# Minibinder design against an ArsR/SmtB family transcription factor

The target was a metalloregulator of the ArsR/SmtB transcription factor family, from Actinomycetota.

Target sequence: MRAISHRARRRILLLADRDAIAAGELSEALGLANATTSEHLKVLRKCGLVTLQRDGTWRRYRTDRARLRTLERWLGGVVGSLGDHPAQEQR

Starting binder sequence: QEEEEIKKQVEEFKKKYAKKNPFIKEFFDNIDDPEEKHDFIILPQLFPLPPKLQKAFVLSYYKKRSKKYKPPKSVKKSLEKIKKKIRKLLQ

Predicted complex (target, then binder):
Amino acid sequence: MRAISHRARRRILLLADRDAIAAGELSEALGLANATTSEHLKVLRKCGLVTLQRDGTWRRYRTDRARLRTLERWLGGVVGSLGDHPAQEQR
Amino acid sequence: QEEEEIKKQVEEFKKKYAKKNPFIKEFFDNIDDPEEKHDFIILPQLFPLPPKLQKAFVLSYYKKRSKKYKPPKSVKKSLEKIKKKIRKLLQ
Repeated sequence: MRAISHRARRRILLLADRDAIAAGELSEALGLANATTSEHLKVLRKCGLVTLQRDGTWRRYRTDRARLRTLERWLGGVVGSLGDHPAQEQR
Repeated sequence: QEEEEIKKQVEEFKKKYAKKNPFIKEFFDNIDDPEEKHDFIILPQLFPLPPKLQKAFVLSYYKKRSKKYKPPKSVKKSLEKIKKKIRKLLQ
């Protein structure tokens, strides 16, 4: 179940990257209940990965590319801190 | 502002998860940068992080701070794969 939720959140980021998109459109594209999509959007917004854009009475969500780049760079730093010498991991 | 929101998210995550996972507790107890803590909170929202990867984050932090650490090659590969997937979201 967690892997499905992670995949759904990544798909939201792809769909909302080009243009801001409404939650109902995301639900339809993902084949998810509206409540489930709303919960994913809440998580993503709290993490700063999507921003809410109000278009009149409609709420549209847009992926924050700068936040994703920051996350990628941070992970690059983690990977880069790993040494070159071989080591054996115990389980 | 935004810095304050990050601090709130870190404290919420620590309250929920640090008691359950000693590597999470150790990580948060030994890192001062709220941005780095926040990136660690965000990553598991997008990708499953099994205990081996969680351990790698803690140990890479110690290498950064005090002593050289080299995790197994498979852990480095997993982290590089996650980084690549984040990069794909930006295409």

Every structure and binding outcome below was predicted by computation, and nothing was measured.

## Round 1: Ile42→Thr

Ile42, in the binder's third helix, rested against target Cys47, Leu49 and Leu71. With Ile42→Thr, predicted binding was far down on the starting design, which served as the reference, the best design so far. The variant could not be placed reliably on the target. Threonine is smaller and more polar, so it probably suited this hydrophobic patch less well.

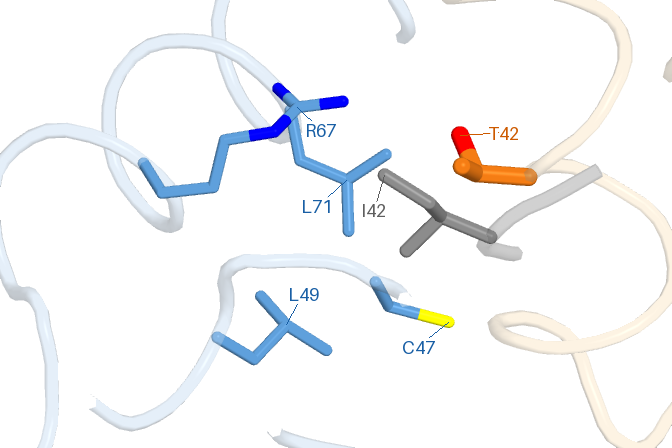
Ile42→Thr overlaid on the reference pose near target Cys47, Leu49, Arg67 and Leu71, with the old side chain gray, the new one orange and target residues blue. Each close-up shows one of several predicted models, with close polar atoms joined by dashes; some don't hold up in repeat predictions, and the text doesn't count them.

## Round 2: Glu36→Ser

Binder Glu36, also in helix 3, only grazed target Trp74. When the binder took on Glu36→Ser, the modelled result was a large loss of binding. No dependable pose emerged. The faint original contact did not explain this, although serine's weak preference for helices may have contributed.

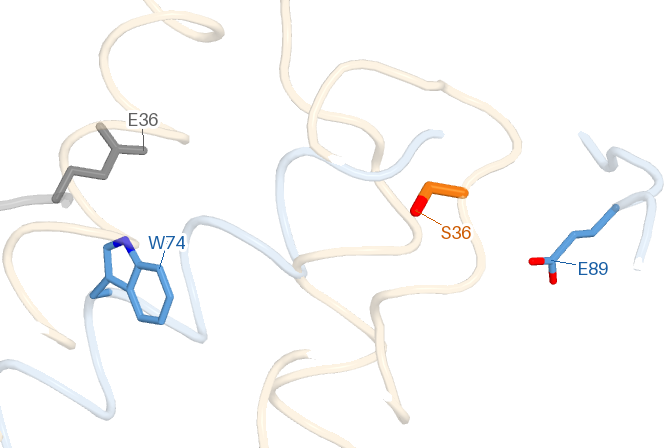
Glu36→Ser overlaid on the reference pose, with target Trp74 and Glu89.

## Round 3: Ile42→Asn

Asparagine replaced the binder isoleucine that met target Cys47, Leu49 and Leu71. Introduced into the reference, Ile42→Asn produced a steep fall in predicted binding. The binder's placement became uncertain, plausibly because an amide is costly to bury among nonpolar side chains.

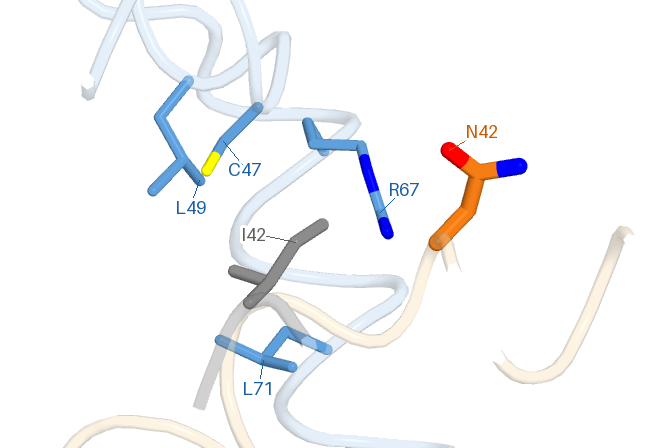
Ile42→Asn overlaid on the reference pose, with target Cys47, Leu49, Arg67 and Leu71.

## Round 4: Glu5→Asp and Glu80→Tyr

Binder Glu5, in helix 1, brushed target Lys46, and binder Glu80, in helix 6, lay against target Val79. Incorporating both replacements reduced computed affinity.

The new residues kept those contacts. Elsewhere, binder Leu43 and Ser60 picked up target Leu71 and Val78 respectively, while binder Asp39 and Leu89 lost target Leu71 and Leu68. This mixed exchange gave no clear cause, and neither replacement could be singled out.

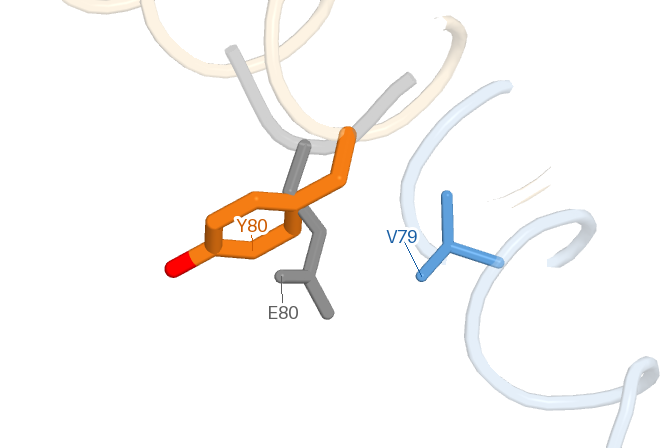
Glu80→Tyr beside target Val79.

## Round 5: Glu36→Arg

Glu36→Arg reversed the charge of the binder residue at the edge of target Trp74. Binding dropped sharply, per the model, and no trustworthy complex formed. Arginine can stack on an indole ring and favors helices, so neither a positive charge nor helix preference alone seemed to satisfy this position.

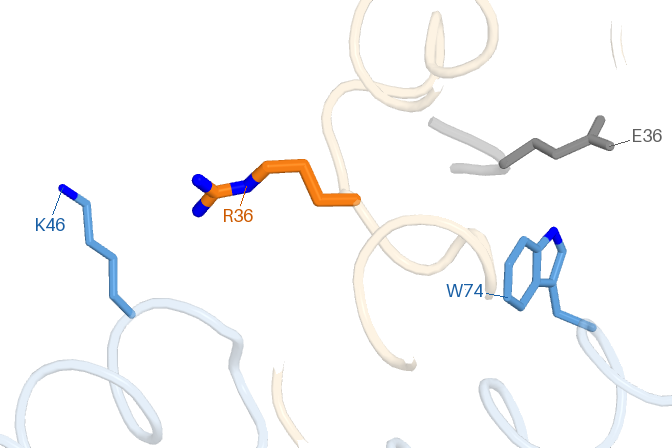
Glu36→Arg overlaid on the reference pose, with target Lys46 and Trp74.

## Round 6: Val75→Lys

Binder Val75, in helix 6, made glancing contact with target Glu89. After Val75→Lys, the binder was predicted to bind much more loosely. Its position on the target was unresolved, so there was no evidence of a salt bridge to the glutamate. The valine may have supported the binder's own fold, but its target contact did not explain the loss.

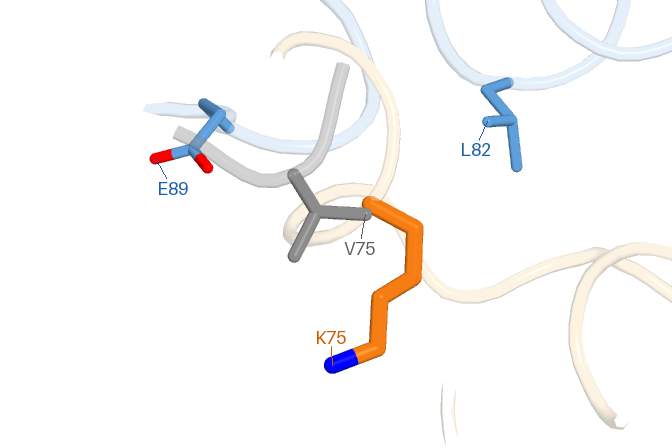
Val75→Lys with target Leu82 and Glu89.

## Round 7: Phe57→Tyr and Lys83→Arg

Binder Phe57, in helix 4, nestled against target Trp74, Leu75 and Val78. Binder Lys83, in helix 6, lay along target Glu72, Leu75 and Gly76. With both replaced, predicted binding was down against the reference.

Arg83 formed a salt bridge with Glu72 and still met Leu75 and Gly76, but Tyr57 retained only a light touch on Trp74. Among other shifts, binder His38 lost its hydrogen bond to target Arg67. The tyrosine hydroxyl may have fitted poorly in nonpolar surroundings, though the replacements were not tested separately.

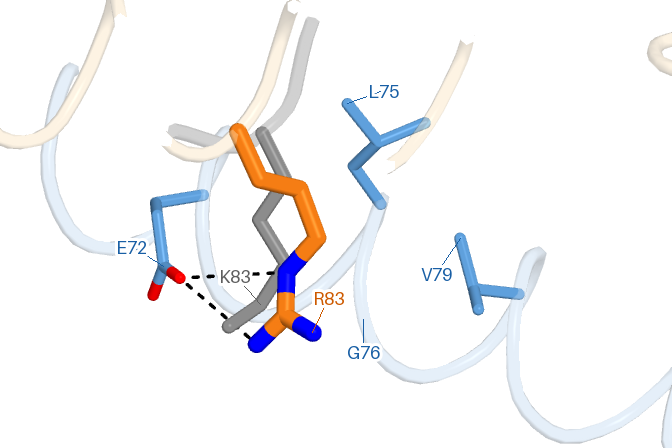
Lys83→Arg with target Glu72, Leu75, Gly76 and Val79.

## Round 8: Asp39→Ile and Leu43→His

In binder helix 3, Asp39 formed a salt bridge with target Arg67 and contacted Leu71 and Trp74. Binder Leu43 skimmed target Leu71, Trp74 and Leu75. When the binder took on both replacements, the result was a large predicted loss of binding.

No reliable pose remained. A polar histidine beside the hydrophobic surface or a branched isoleucine in place of the aspartate could each have been responsible.

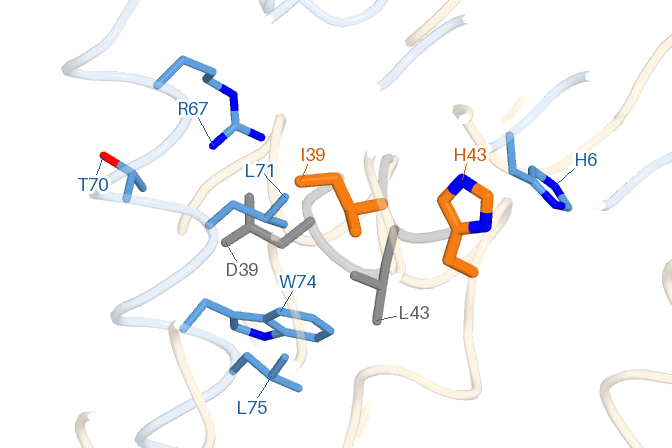
Asp39→Ile and Leu43→His overlaid on the reference pose, with target Arg67, Leu71, Trp74 and Leu75 among the residues drawn.

## Round 9: Pro44→Tyr

Binder Pro44, in helix 3, had a backbone hydrogen bond with target His6. Introduced into the reference, Pro44→Tyr produced a large gain in predicted binding, and the variant became the new reference.

Tyr44 kept the hydrogen bond. Binder Ile42 gained contact with target Arg67, binder Leu46 with target Arg10, and binder Ser60 with target Val78, while binder Asp39 left target Leu71. Since the new contacts arose elsewhere, removing proline's backbone constraint may have let the helix settle better. The ring's own contribution was unclear.

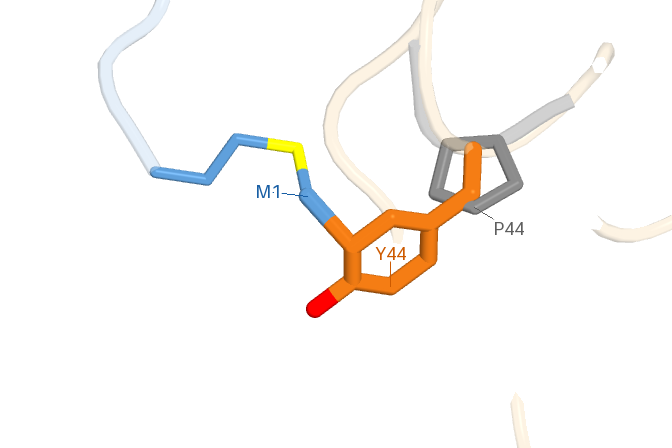
Pro44→Tyr with target Met1.

## Round 10: Pro48→Glu and Leu79→Phe

Binder Pro48, in the loop after helix 3, sat against target His6. Binder Leu79, in helix 6, lightly touched target Leu75, Val79 and Leu82. Incorporating the pair greatly reduced modelled affinity and left the docking uncertain. Glutamate may have loosened the loop, or phenylalanine may have crowded its neighbors; the round could not distinguish these.

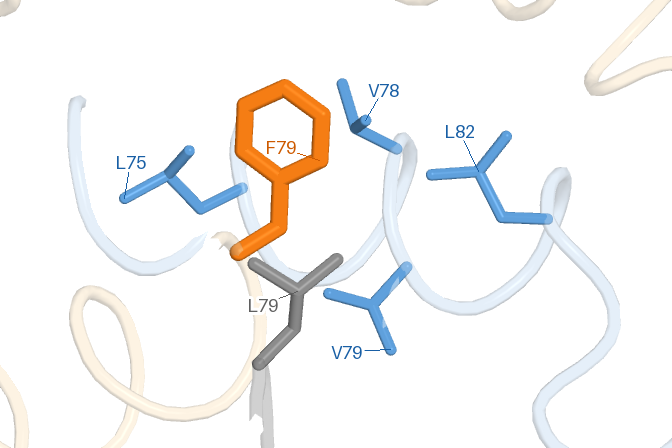
Leu79→Phe with target Leu75, Val78, Val79 and Leu82.

## Round 11: Phe47→Trp

Binder Phe47, in the same loop, leaned on target Arg10. When Phe47→Trp was tried, binding dropped in the model.

Trp47 still met Arg10, and binder Ile86 gained target Leu68, but binder Leu89 lost Arg10 and binder Ser60 lost target Val78. The larger ring may have disturbed the fit around the arginine.

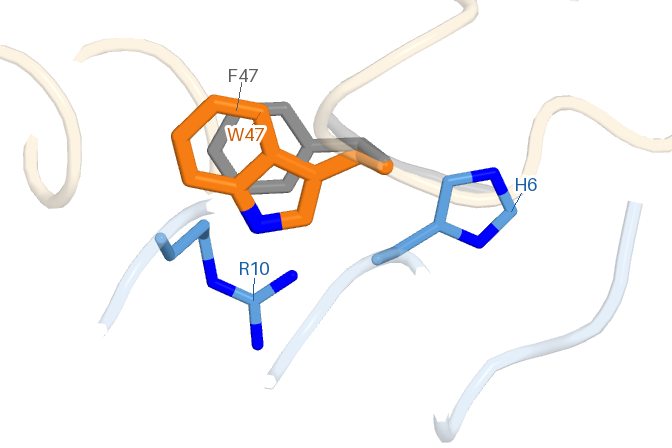
Phe47→Trp with target His6 and Arg10.

## Round 12: Glu36→Ala and Lys83→Leu

In the current reference, binder Glu36 rested on target Trp74, and binder Lys83 lay along target Glu72, Leu75 and Gly76. After both replacements, the binder was predicted to bind more tightly, and both were carried into the new reference.

Ala36 and Leu83 kept the same partners. Binder Leu90 gained target Glu72, while binder His38, Ser60 and Leu89 each lost some contact. Nonpolar side chains plausibly suited Trp74 and Leu75 better than charged ones, but this round could not divide the credit.

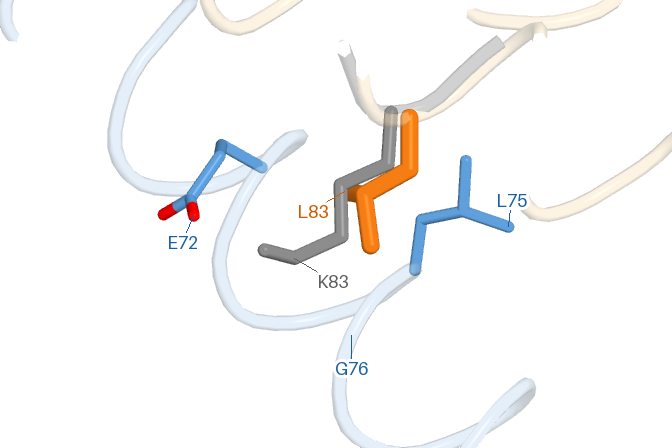
Lys83→Leu with target Glu72, Leu75 and Gly76.

## Round 13: Lys16→Glu and Ile42→Thr

Binder Lys16, in helix 1, had no lasting contact with the target, while binder Ile42 now met target Cys47, Leu49, Arg67 and Leu71. With both replaced, predicted binding was down against the reference.

Glu16 also stayed clear of the target. Thr42 kept the isoleucine's partners and hydrogen-bonded to Arg67, and binder His38 gained hydrogen bonds to Arg67 and the backbone of target Lys46. These bonds may not have repaid the lost hydrophobic bulk, although the charge reversal could also have mattered.

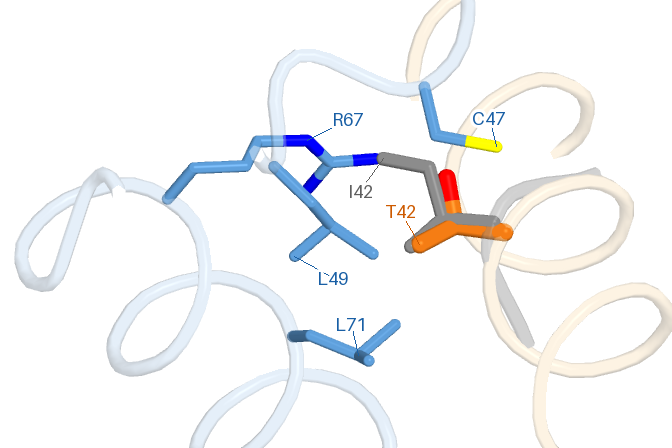
Ile42→Thr with target Cys47, Leu49, Arg67 and Leu71.

## Round 14: Phe40→Val

Binder Phe40, in helix 3, pressed against target Trp74. When the binder took on Phe40→Val, the computed result was a loss of binding.

Val40 still reached Trp74, but binder Leu43 shifted from that ring to target Leu71. Valine probably covered less of the indole, and it is also less suited to a helix.

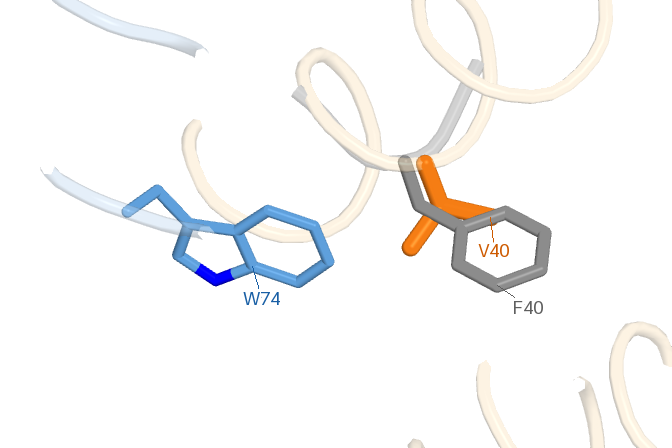
Phe40→Val beside target Trp74.

## Round 15: Ala36→Glu

Binder Ala36 sat against target Trp74, and this replacement restored the original glutamate while leaving binder Leu83 in place. Introduced into the reference, Ala36→Glu produced a large loss in predicted binding.

Glu36 only skirted the ring. This pointed to alanine as an important part of the round 12 gain. Serine and arginine had also fared badly in the starting design, so the position seemed to favor a residue that was at once small, nonpolar and helix-forming.

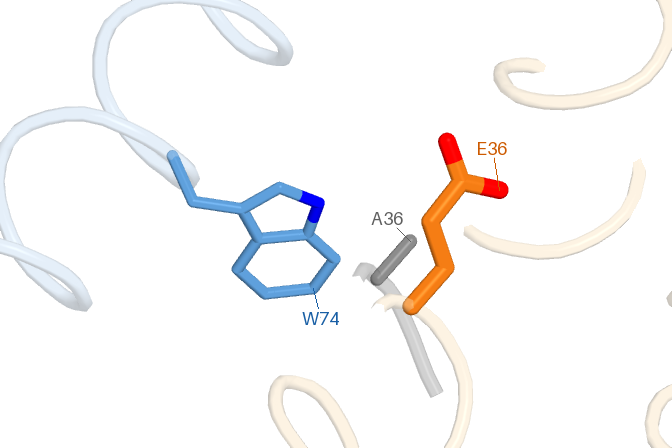
Ala36→Glu beside target Trp74.

## Round 16: Asp39→Asn

Binder Asp39 held its salt bridge with target Arg67 and touched target Trp74. Incorporating Asp39→Asn did not appreciably alter predicted affinity, and the reference was kept.

Asn39 gave up the salt bridge but contacted target Leu71 as well as Trp74, and binder Lys76 reached target Leu82. The charge pair was apparently dispensable, or the added contacts made up for it.

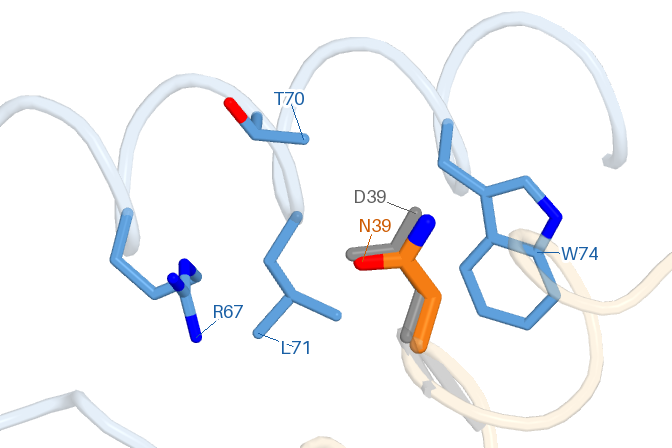
Asp39→Asn with target Arg67, Thr70, Leu71 and Trp74.

## Round 17: Phe27→Tyr and Glu80→Asp

Binder Phe27, in helix 2, had no consistent target contact, and binder Glu80 lay against target Val79. When both replacements were tried, modelled binding held about steady, and neither was kept.

Tyr27 just reached target Trp74, Asp80 drew back to the edge of Val79, and binder Leu89 lost target Leu14. These changes were probably minor, or they offset one another.

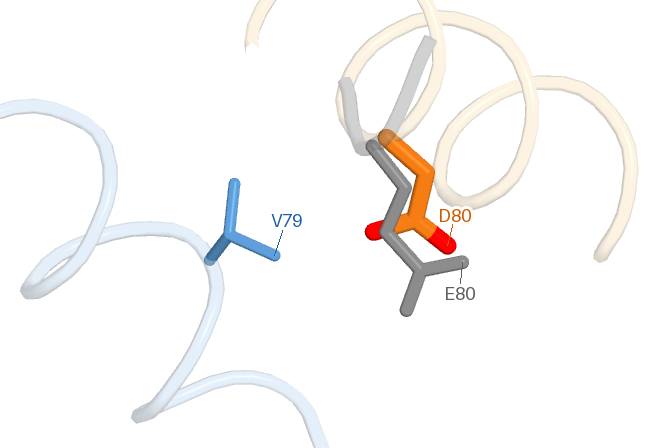
Glu80→Asp beside target Val79.

## Round 18: Glu80→Lys

Glu80→Lys reversed the charge of the binder residue resting on target Val79. Afterwards the binder was expected to bind much as before, so the reference stood.

Lys80 kept the Val79 contact, and binder Lys76 gained target Leu82. The valine presumably met the hydrocarbon stem of either side chain, making the terminal charge unimportant.

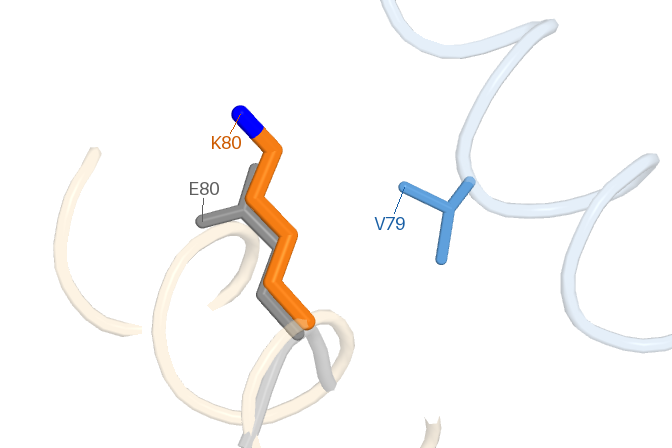
Glu80→Lys beside target Val79.

## Round 19: Gln9→Phe and Ile42→Thr

Binder Gln9, in helix 1, touched target Lys46 and hydrogen-bonded to its backbone. Binder Ile42 met target Cys47, Leu49, Arg67 and Leu71. With both replaced, predicted binding was essentially flat, and neither replacement was adopted.

Phe9 traded the hydrogen bond for contact with both Lys46 and Cys47. Thr42 kept its partners and again bonded to Arg67. Binder His38 bonded to the Lys46 backbone, while binder Tyr61 lost its hydrogen bond to target Trp74. The phenyl ring may have offset a cost of threonine, but it was never tested alone.

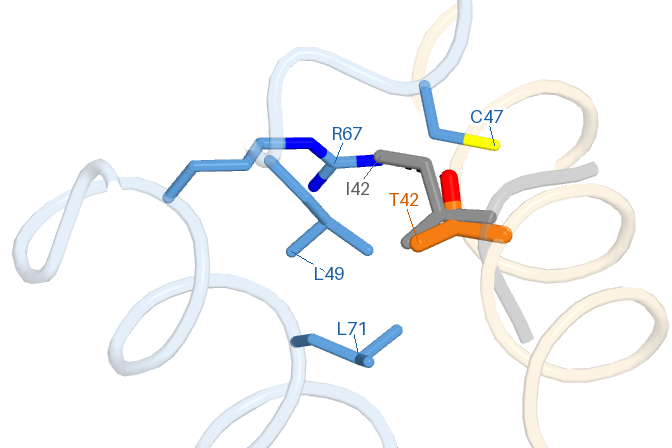
Ile42→Thr with target Cys47, Leu49, Arg67 and Leu71.

## The best design and what the target favored

The best design was the round 12 reference, carrying Glu36→Ala, Pro44→Tyr and Lys83→Leu. It was predicted to bind far better than the start, with a confidently modelled interface.

Final binder sequence: QEEEEIKKQVEEFKKKYAKKNPFIKEFFDNIDDPEAKHDFIILYQLFPLPPKLQKAFVLSYYKKRSKKYKPPKSVKKSLEKILKKIRKLLQ

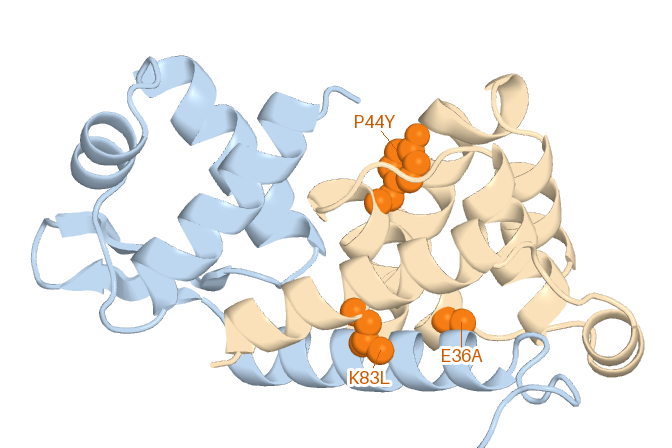
The whole final complex, with the target pale blue, the binder pale orange and the side chains that differ from the start as orange spheres.

The predictions favored nonpolar coverage of the target helix bearing Leu71, Trp74, Leu75 and Val78. On the binder, this meant a small alanine at 36 and phenylalanine at 40, alongside Leu43 and Phe57. Binder Ile82, Leu83, Ile86, Leu89 and Leu90 extended the hydrophobic face, although Leu83 had no demonstrated benefit of its own. Isoleucine at binder position 42 remained the safest choice for target Cys47 and Leu49, with threonine breaking even only alongside Phe9.

Binder residues 44 to 46 made backbone hydrogen bonds with target His6, Arg9 and Arg10. Here the predictions preferred tyrosine to proline at 44 and phenylalanine to tryptophan at 47. Charge mattered little at binder positions 39 and 80, and designs that added a salt bridge or hydrogen bonds were not necessarily better. The binder changes that the predictions most clearly advised against were polar or charged residues at 36, asparagine at 42, valine at 40 and lysine at 75.